The target was an OB-fold nucleic acid binding domain-containing protein from Paraburkholderia.

Target sequence: MIVLSSDEVVLRLEHIAREEGRHTFISGRLRVDAEYVGDMGQVYFRVNGVGALRNAVIRAIDEARLNQTMMV

Starting antibody Fv, numbered sequentially along each chain: VH: EVQLLESGGGLVQPGGSLRLSCAASGFTFSNYAMNWVRQAPGKGLEWVSSIDDLLGNIYYADSLKGRFTISRDNSKNTLYLQMNSLRAEDTAVYYCARGNHFELEIWGQGTLVTVSS VL: QSVLTQPPSASGTPGQRVTISCTGTSSNIGAYNDVSWYQQLPGTAPKLLIYGNNRRPSGVPNRFSGSKSGTSASLAISGLRSEDFADYYCGTWDFSRIAVVFGGGTRLEIK

Co-folded model of the target and the binder:
Amino acid sequence: MIVLSSDEVVLRLEHIAREEGRHTFISGRLRVDAEYVGDMGQVYFRVNGVGALRNAVIRAIDEARLNQTMMV
Amino acid sequence: EVQLLESGGGLVQPGGSLRLSCAASGFTFSNYAMNWVRQAPGKGLEWVSSIDDLLGNIYYADSLKGRFTISRDNSKNTLYLQMNSLRAEDTAVYYCARGNHFELEIWGQGTLVTVSS
Amino acid sequence: QSVLTQPPSASGTPGQRVTISCTGTSSNIGAYNDVSWYQQLPGTAPKLLIYGNNRRPSGVPNRFSGSKSGTSASLAISGLRSEDFADYYCGTWDFSRIAVVFGGGTRLEIK
């Protein structure tokens, strides 16, 4: 499997949520939910239950990846 | 239609090895986390392993002690479980499951692994 | 022993309502986390019954409902029917164990 950058992860989360209605990513203690809301025609993200914009999601994934590395 | 079909189960002696396969069809395999769950005869469900779709993170139940290896080949729409150093307590039906991470949406019919001398 | 605690059995009569509990901890059900429920009919593979704590997949009747509060979850089945005879499992992620955890299962008898 090719290792995705954090922004590629968010892009795929958005794509899958648009197609399937929702998608969830969990890494360590990080949970990201993406959900397509038909009323707005948009994908909304939550980071550990708190609404987040795309760039904040990218940073949360970056932080989780760094914490995973430091814990090992 | 969405289908998961496990194969590779059978009778094996303790200490032996076995490789399970799960063929997926009817969906974009690379978009989903994939899971193995087992059920010993007359017992409940026991999670074995997961591999996610986005970063390829791999998780194992602690009870396996590094004896099992999960992998996926997205070009073949196939999930694998390599089982080594098999013990009698590994006797179970092994299910392949497609997940929205850990919500196991679609299950295969299972393949029986019997570890007995 | 299962990480999530369910009663080993439950029973009801046709048309009644039954609830099945699932008790966990702050690292699993009590975290920001979703509980799923699975139905396993005799001799068959499990199937997803409830996801996202309280959502039903397509094809699951609305007489099945789920809820979560604190460190516990509950499955409610109203209008019980003989075909509801099955084993029911709760499942979720545990952030401390870094593992999927299931309840021990509840066998529902229809009397």

Every structure and binding outcome described here came from prediction, and nothing was measured.

The first candidate, heavy-chain D52E/N100D, was predicted to diminish binding. In CDR-H2, the longer Glu52 gained a hydrogen bond to target Ser27, but in CDR-H3, Asp100 lacked the bond that Asn100 had made to the backbone of target Thr24. Asparagine can donate a hydrogen bond, whereas charged aspartate can only accept one. Heavy-chain Asp53 also lost its bond to target His23, and heavy-chain Glu103 its salt bridge to Arg22.

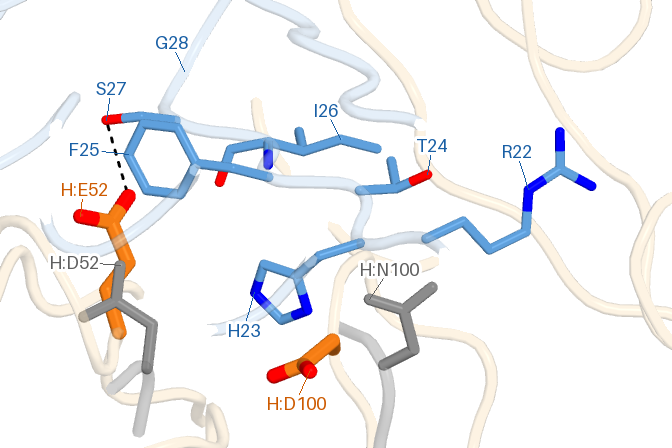
Heavy-chain D52E/N100D beside target Arg22 through Gly28, with old side chains in gray, new ones in orange and target residues in blue. Here and below, any dashes link polar atoms that lie close in one sampled model; the text counts only contacts that most of the models share.

Heavy-chain S30G with light-chain Y32I left predicted binding essentially unchanged. Gly30 gave up a backbone hydrogen bond to target Arg12. In CDR-L1, Ile32 still lay against target Arg31 and Asn48 but lacked the tyrosine's contact with Gly49 and bond to Asp33. These interactions appeared dispensable, though the starting design remained the parent sequence.

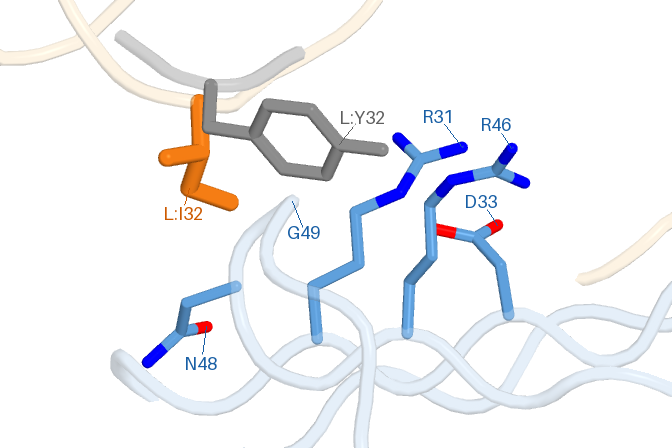
Light-chain Y32I with target Arg31, Asp33, Asn48 and Gly49.

With heavy-chain F102L and light-chain Y51F, the modelled interface deteriorated. Leu102 kept the contact with target Ile26 and added Arg31. The framework residue Tyr51 had rested against target Arg22, but Phe51 found no stable partner, and the heavy-chain Glu103 salt bridge to that arginine disappeared. A weaker hold on Arg22 was one possible cause.

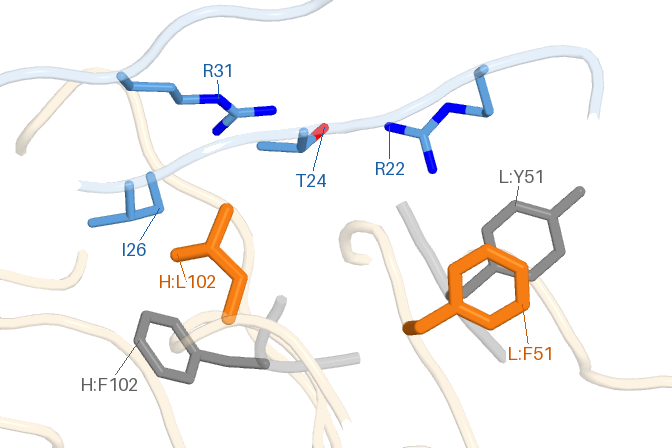
Heavy-chain F102L and light-chain Y51F near target Arg22, Ile26 and Arg31.

Heavy-chain L54Q/H101I came out far behind in the prediction. Leu54 had nestled among Val9, Arg12 and Leu13 of a target helix and Phe25 of a strand, a largely nonpolar site well suited to leucine. Polar Gln54 retained only Arg12, to which it hydrogen-bonded. Ile101 stayed on target Ile26 but lost the histidine's bond to that residue's backbone and its contact with Thr24. Either change could have been costly.

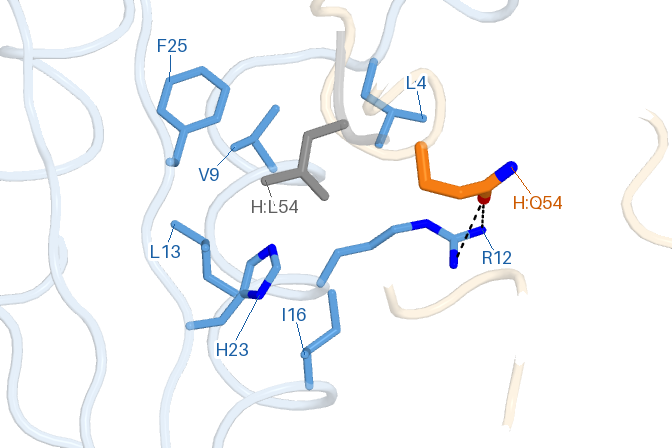
Heavy-chain L54Q among target Val9, Arg12, Leu13 and Phe25.

Heavy-chain D53H/L55D was predicted to diminish binding. His53 preserved the hydrogen bond to target His23 and added packing against it. Asp55 formed a salt bridge with target Arg65 and still touched Phe25, but lost the leucine's contact with Val9. The ion pair may not have repaid the cost of placing a charge beside nonpolar residues.

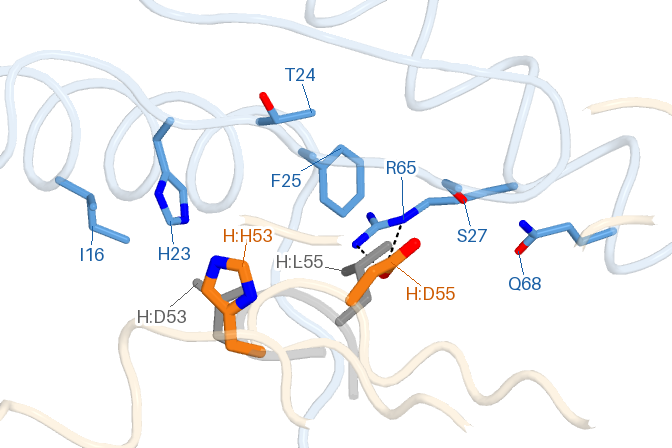
Heavy-chain D53H/L55D with target His23, Phe25 and Arg65.

Predicted binding fell sharply with heavy-chain S30M/L55K and light-chain F95W. These positions had met target Arg12, the Val9/Phe25/Arg65 patch and Arg29, respectively. The candidate could not be placed reliably on the target, so its contacts were unknown. A lysine near Arg65 might have been repelled, but the two bulkier replacements could also have interfered.

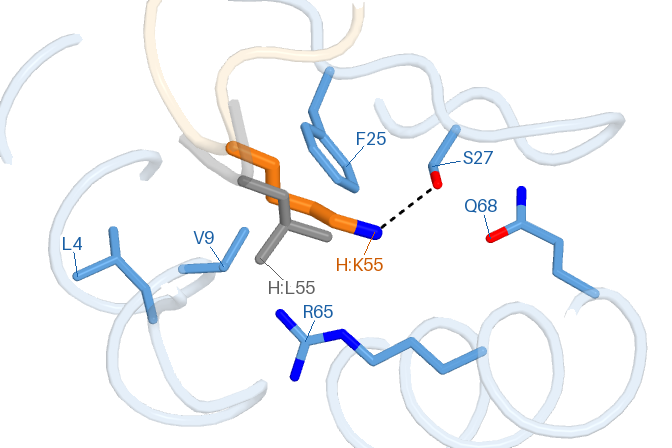
Heavy-chain L55K near target Val9, Phe25 and Arg65.

Heavy-chain N57Y with light-chain W93F came out ahead in the prediction. Asn57 had offered a hydrogen bond to target Ser27, whereas the tyrosine spread across Phe25, Ser27 and the helical Gln68. In CDR-L3, Phe93 maintained the tryptophan's contact with target Ile26. The broader coverage by Tyr57 was a plausible source of the gain, and both replacements entered the parent sequence.

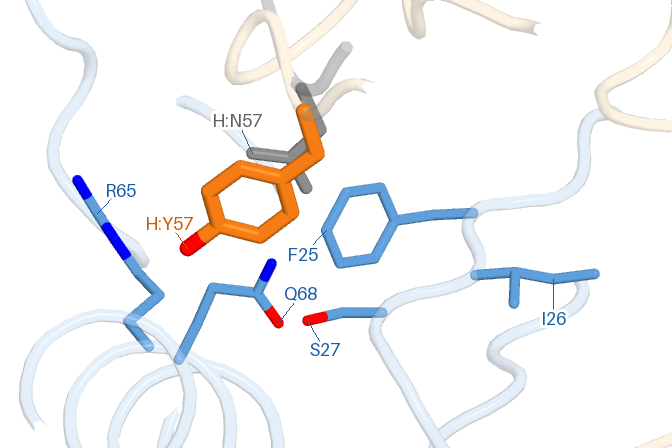
Heavy-chain N57Y beside target Phe25, Ser27 and Gln68.

The modelled interface deteriorated badly with heavy-chain D53A/N100W. Alanine could not reproduce the bond from Asp53 to target His23. Trp100 bonded to His23 and the backbone of Arg22, but forfeited the asparagine's bonds to Thr24. Next to it, heavy-chain His101 lost its contact with target Phe25 and its bond to the Ile26 backbone, suggesting that the large ring had disturbed the fit of CDR-H3 along the strand.

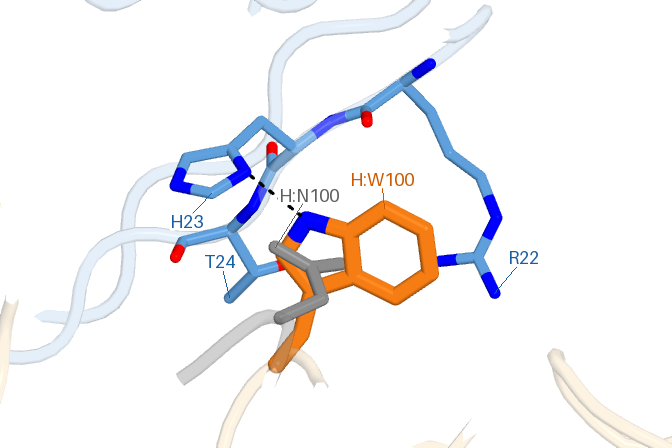
Heavy-chain N100W against target Arg22, His23 and Thr24.

Heavy-chain Y57D/N100Y likewise finished far behind in the prediction. Asp57 traded the tyrosine's broad packing for a hydrogen bond to target Ser27. Tyr100 kept the bond to the Thr24 backbone and gained one to His23, yet heavy-chain His101 lost touch with target Thr24 and Phe25, along with its bond to the Ile26 backbone. Both aromatic replacements at position 100 had thus coincided with a loosened neighbour.

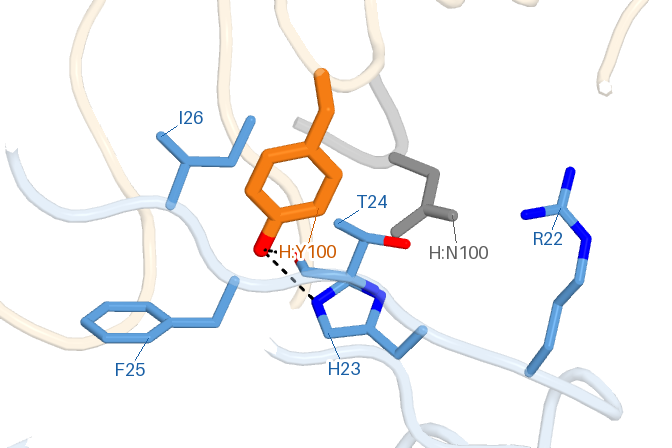
Heavy-chain N100Y alongside target Arg22 through Ile26.

Heavy-chain N31G/F102L with light-chain D34N was predicted to diminish binding greatly. In the parent sequence, Asn31 had touched target Ile16 and bonded to His23 through its backbone, Phe102 had rested on Ile26, and Asp34 had paired with Arg31. No dependable model of the complex emerged. Removing the acidic partner of target Arg31 was a reasonable suspect, as was the added flexibility of glycine in CDR-H1.

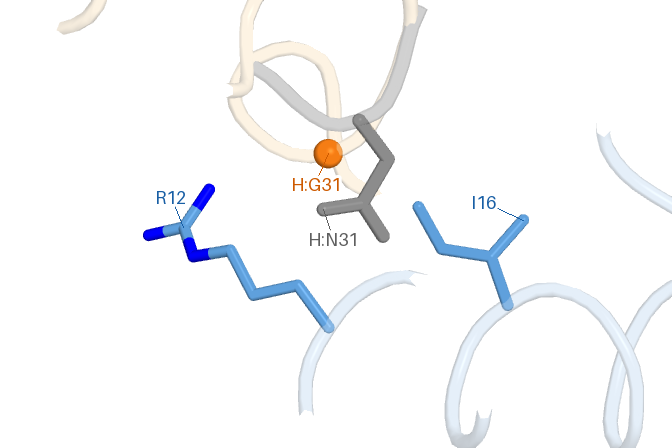
Heavy-chain N31G near target Arg12 and Ile16.

The modelled interface improved with heavy-chain D53H/F102T and light-chain F95Y. His53 kept the hydrogen bond to target His23 while its ring reached Phe25. Tyr95 stayed against target Arg29 and gained a bond to it through the backbone, though it left Gly28. Thr102 only grazed target Ile26, so an aromatic ring there was evidently not essential. Heavy-chain Asp52 and Tyr59 also gained bonds to target Ser27, while heavy-chain Leu55 left Val9 and Tyr57 left Phe25.

All three replacements were carried forward. D53H had now appeared in both a poorer and a better candidate, which cast suspicion on its earlier companion, L55D, without isolating either.

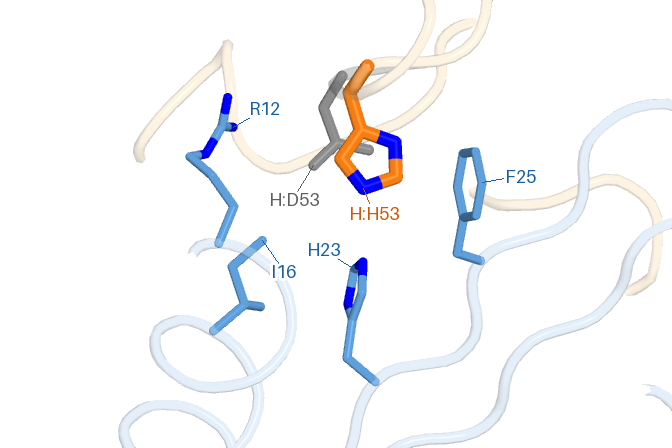
Heavy-chain D53H with target Ile16, His23 and Phe25.

Heavy-chain I58T with light-chain V100T was predicted to boost binding, and this candidate became the parent sequence. Neither position, in CDR-H2 and CDR-L3 respectively, touched the target consistently before or after. Heavy-chain His53 gained packing against target His23, and light-chain Phe93 shifted from Gly28 to Ile26. Direct contacts did not explain the gain, although threonine, branched like the old residues but more polar, may have altered how the loops sat.

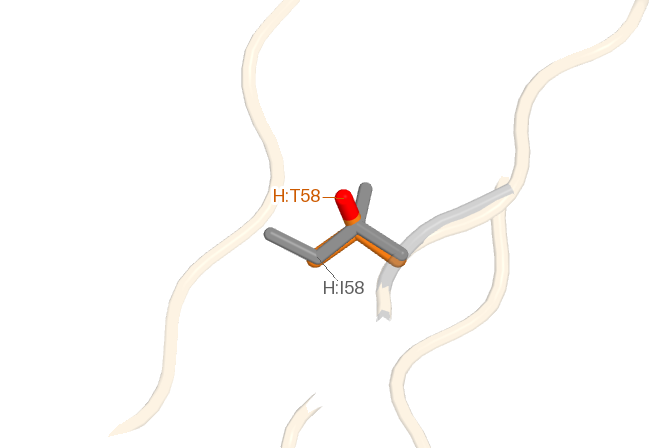
Heavy-chain I58T, with no target residue near enough to be drawn.

Light-chain F93D/Y95F fell behind in the prediction. Asp93 scarcely reached target Ile26, which tryptophan and phenylalanine had both covered, and a short, charged side chain is a poor match for isoleucine. Phe95 kept the backbone-mediated bond to target Arg29 but no longer packed against it. Both losses thinned the contact made by CDR-L3.

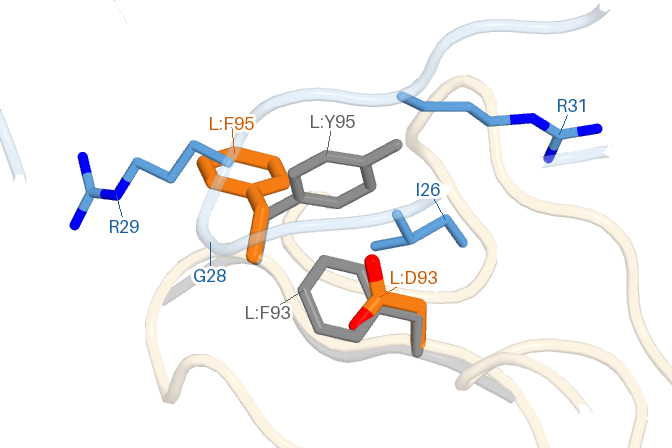
Light-chain F93D/Y95F near target Ile26, Gly28 and Arg29.

Heavy-chain H53D/Y57N, which restored two starting residues, made the modelled interface deteriorate markedly. Asp53 and Asn57 hydrogen-bonded to target His23 and Ser27, respectively. Gone, however, were the histidine's packing on His23 and Phe25 and the tyrosine's on Arg65 and Gln68. A regained salt bridge between heavy-chain Glu103 and target Arg22 did not compensate. The pair of rings seemed to supply a surface fit that small polar groups could not.

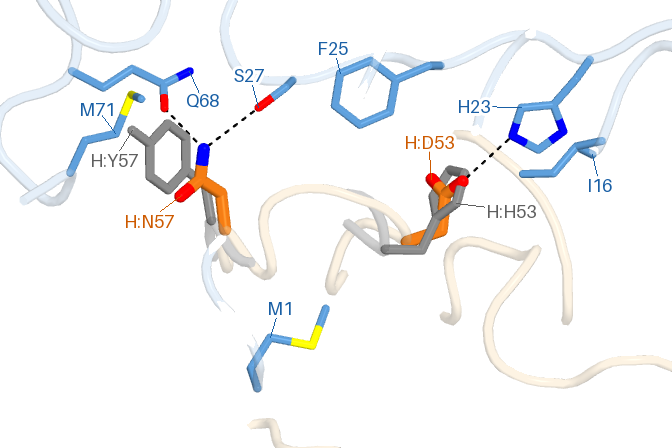
Heavy-chain H53D/Y57N with target His23, Phe25, Ser27 and Gln68.

A large drop in predicted binding followed light-chain D34Q/I98Y. Gln34 reduced the salt bridge with target Arg31 to a neutral hydrogen bond. Tyr98 covered the target's Gly28–Arg29 loop as isoleucine had and added a bond to Arg29, but light-chain Tyr95 lost its own bond to that residue. Both candidates lacking Asp34 had fared very poorly, consistent with a need for negative charge there, though neither tested it alone.

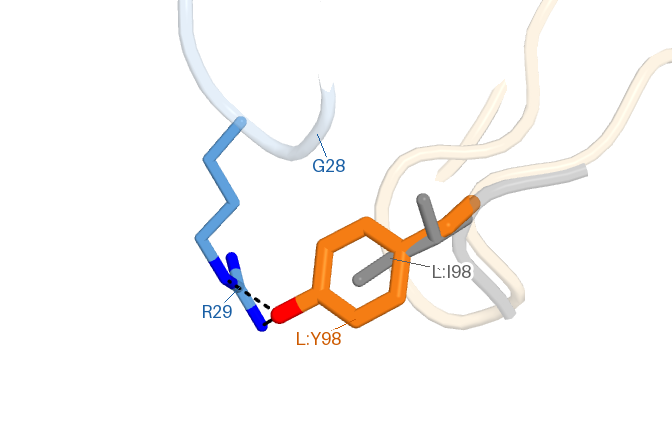
Light-chain I98Y beside target Gly28 and Arg29.

Heavy-chain D52S/Y59F with light-chain S96H came out far behind in the prediction and yielded no trustworthy placement on the target. Asp52 and Tyr59 had both hydrogen-bonded to target Ser27, with Tyr59 also bonding to the Gly28 backbone, while Ser96 had only brushed Arg29. Shortening the aspartate and removing the tyrosine hydroxyl probably dismantled this polar network, although the larger His96 may have contributed.

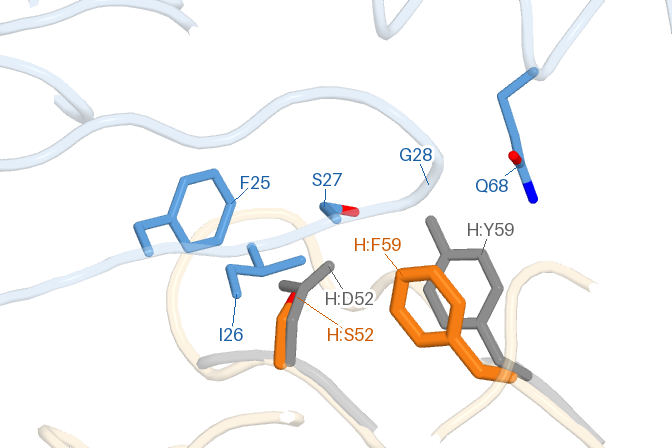
Heavy-chain D52S/Y59F laid onto the parent sequence's pose, near target Phe25, Ser27 and Gly28.

Heavy-chain H53R/L55R was predicted to diminish binding severely. His53 had engaged target His23 and Phe25, and Leu55 had also leaned on Phe25. The new arrangement was too uncertain to interpret. Two long, positive side chains would be expected to fit poorly on a partly nonpolar patch bordered by target Arg12 and Arg65.

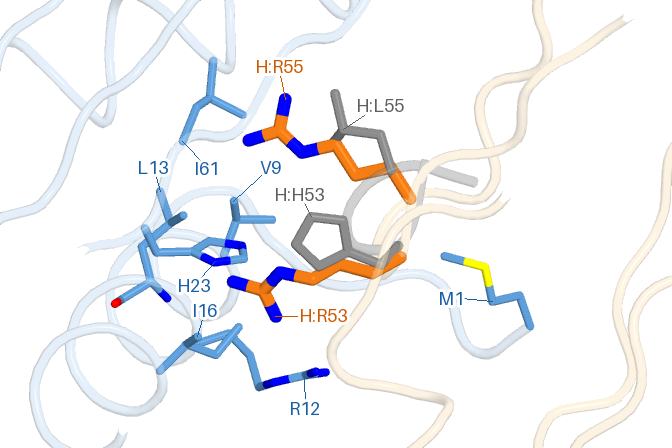
Heavy-chain H53R/L55R laid onto the parent sequence's pose, near target Val9, Arg12 and His23.

With heavy-chain L55T/Y59L, the modelled interface deteriorated greatly. Thr55 still touched target Phe25 and added Arg65, but Leu59 hardly reached Gly28 and lost the tyrosine's packing and hydrogen bonds at Ser27 and Gly28. Heavy-chain Leu54 also slipped off target Leu13, and heavy-chain Tyr57 off Arg65. The larger direct loss lay at position 59, again pointing to the value of its tyrosine.

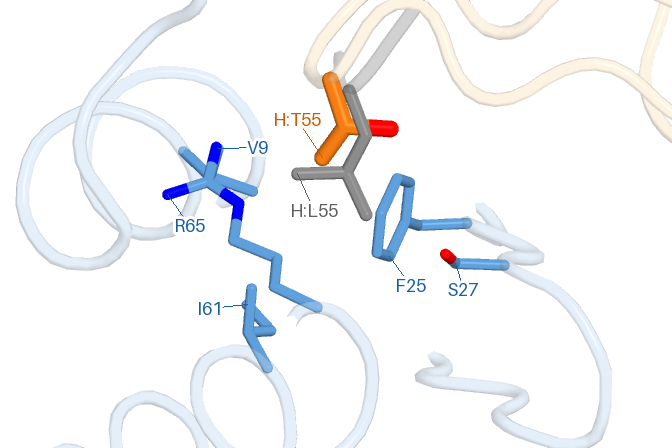
Heavy-chain L55T with target Val9, Phe25 and Arg65.

The best design overall was therefore the candidate that introduced the threonines at heavy-chain 58 and light-chain 100. It carried heavy-chain D53H/N57Y/I58T/F102T and light-chain W93F/F95Y/V100T, and came out far ahead of the start in the prediction, with a confidently modelled interface.

Final sequence: VH: EVQLLESGGGLVQPGGSLRLSCAASGFTFSNYAMNWVRQAPGKGLEWVSSIDHLLGYTYYADSLKGRFTISRDNSKNTLYLQMNSLRAEDTAVYYCARGNHTELEIWGQGTLVTVSS VL: QSVLTQPPSASGTPGQRVTISCTGTSSNIGAYNDVSWYQQLPGTAPKLLIYGNNRRPSGVPNRFSGSKSGTSASLAISGLRSEDFADYYCGTFDYSRIATVFGGGTRLEIK

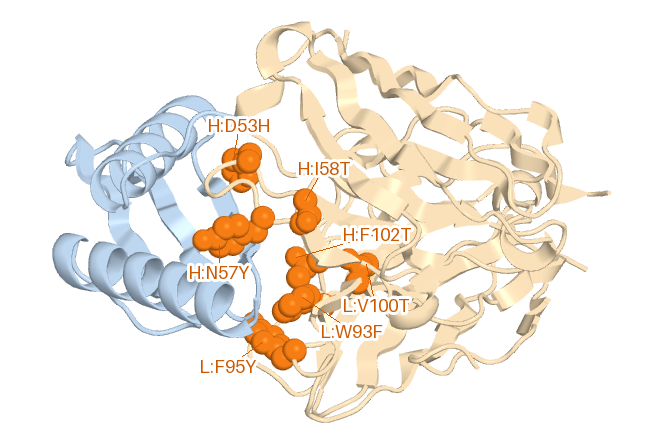
The whole final complex, with the target in pale blue, the antibody in pale orange and the side chains that differ from the start as orange spheres.

Because every candidate combined replacements, the preferences at individual positions remained inferences. The predictions favored a binder that followed the target strand from His23 to Ser27 and the loop beyond it, with CDR-H2 carrying much of the interface. On the heavy chain, that meant nonpolar Leu54 in the site formed by target Val9, Arg12, Leu13 and Phe25, with Leu55 alongside. It also meant rings at His53, against target His23 and Phe25, and at Tyr57, against Arg65 and Gln68. Asp52 and Tyr59 supplied hydrogen bonds around target Ser27, while compact Asn100 and its neighbour His101 lay against Thr24 and Ile26.

On the light chain, the predictions favored an aromatic residue at 93 for target Ile26, Tyr95 and Ile98 for the loop around Arg29, and acidic Asp34 opposite Arg31. The threonines at heavy-chain 58 and light-chain 100 were favored as a pair, despite making no steady contact. The changes to avoid were polar or charged residues at heavy-chain 54 and 55, bulky aromatics at heavy-chain 100, loss of the heavy-chain Tyr59 hydroxyl and neutralization of light-chain Asp34. A new hydrogen bond or salt bridge was seldom enough to improve predicted binding when existing packing was lost with it.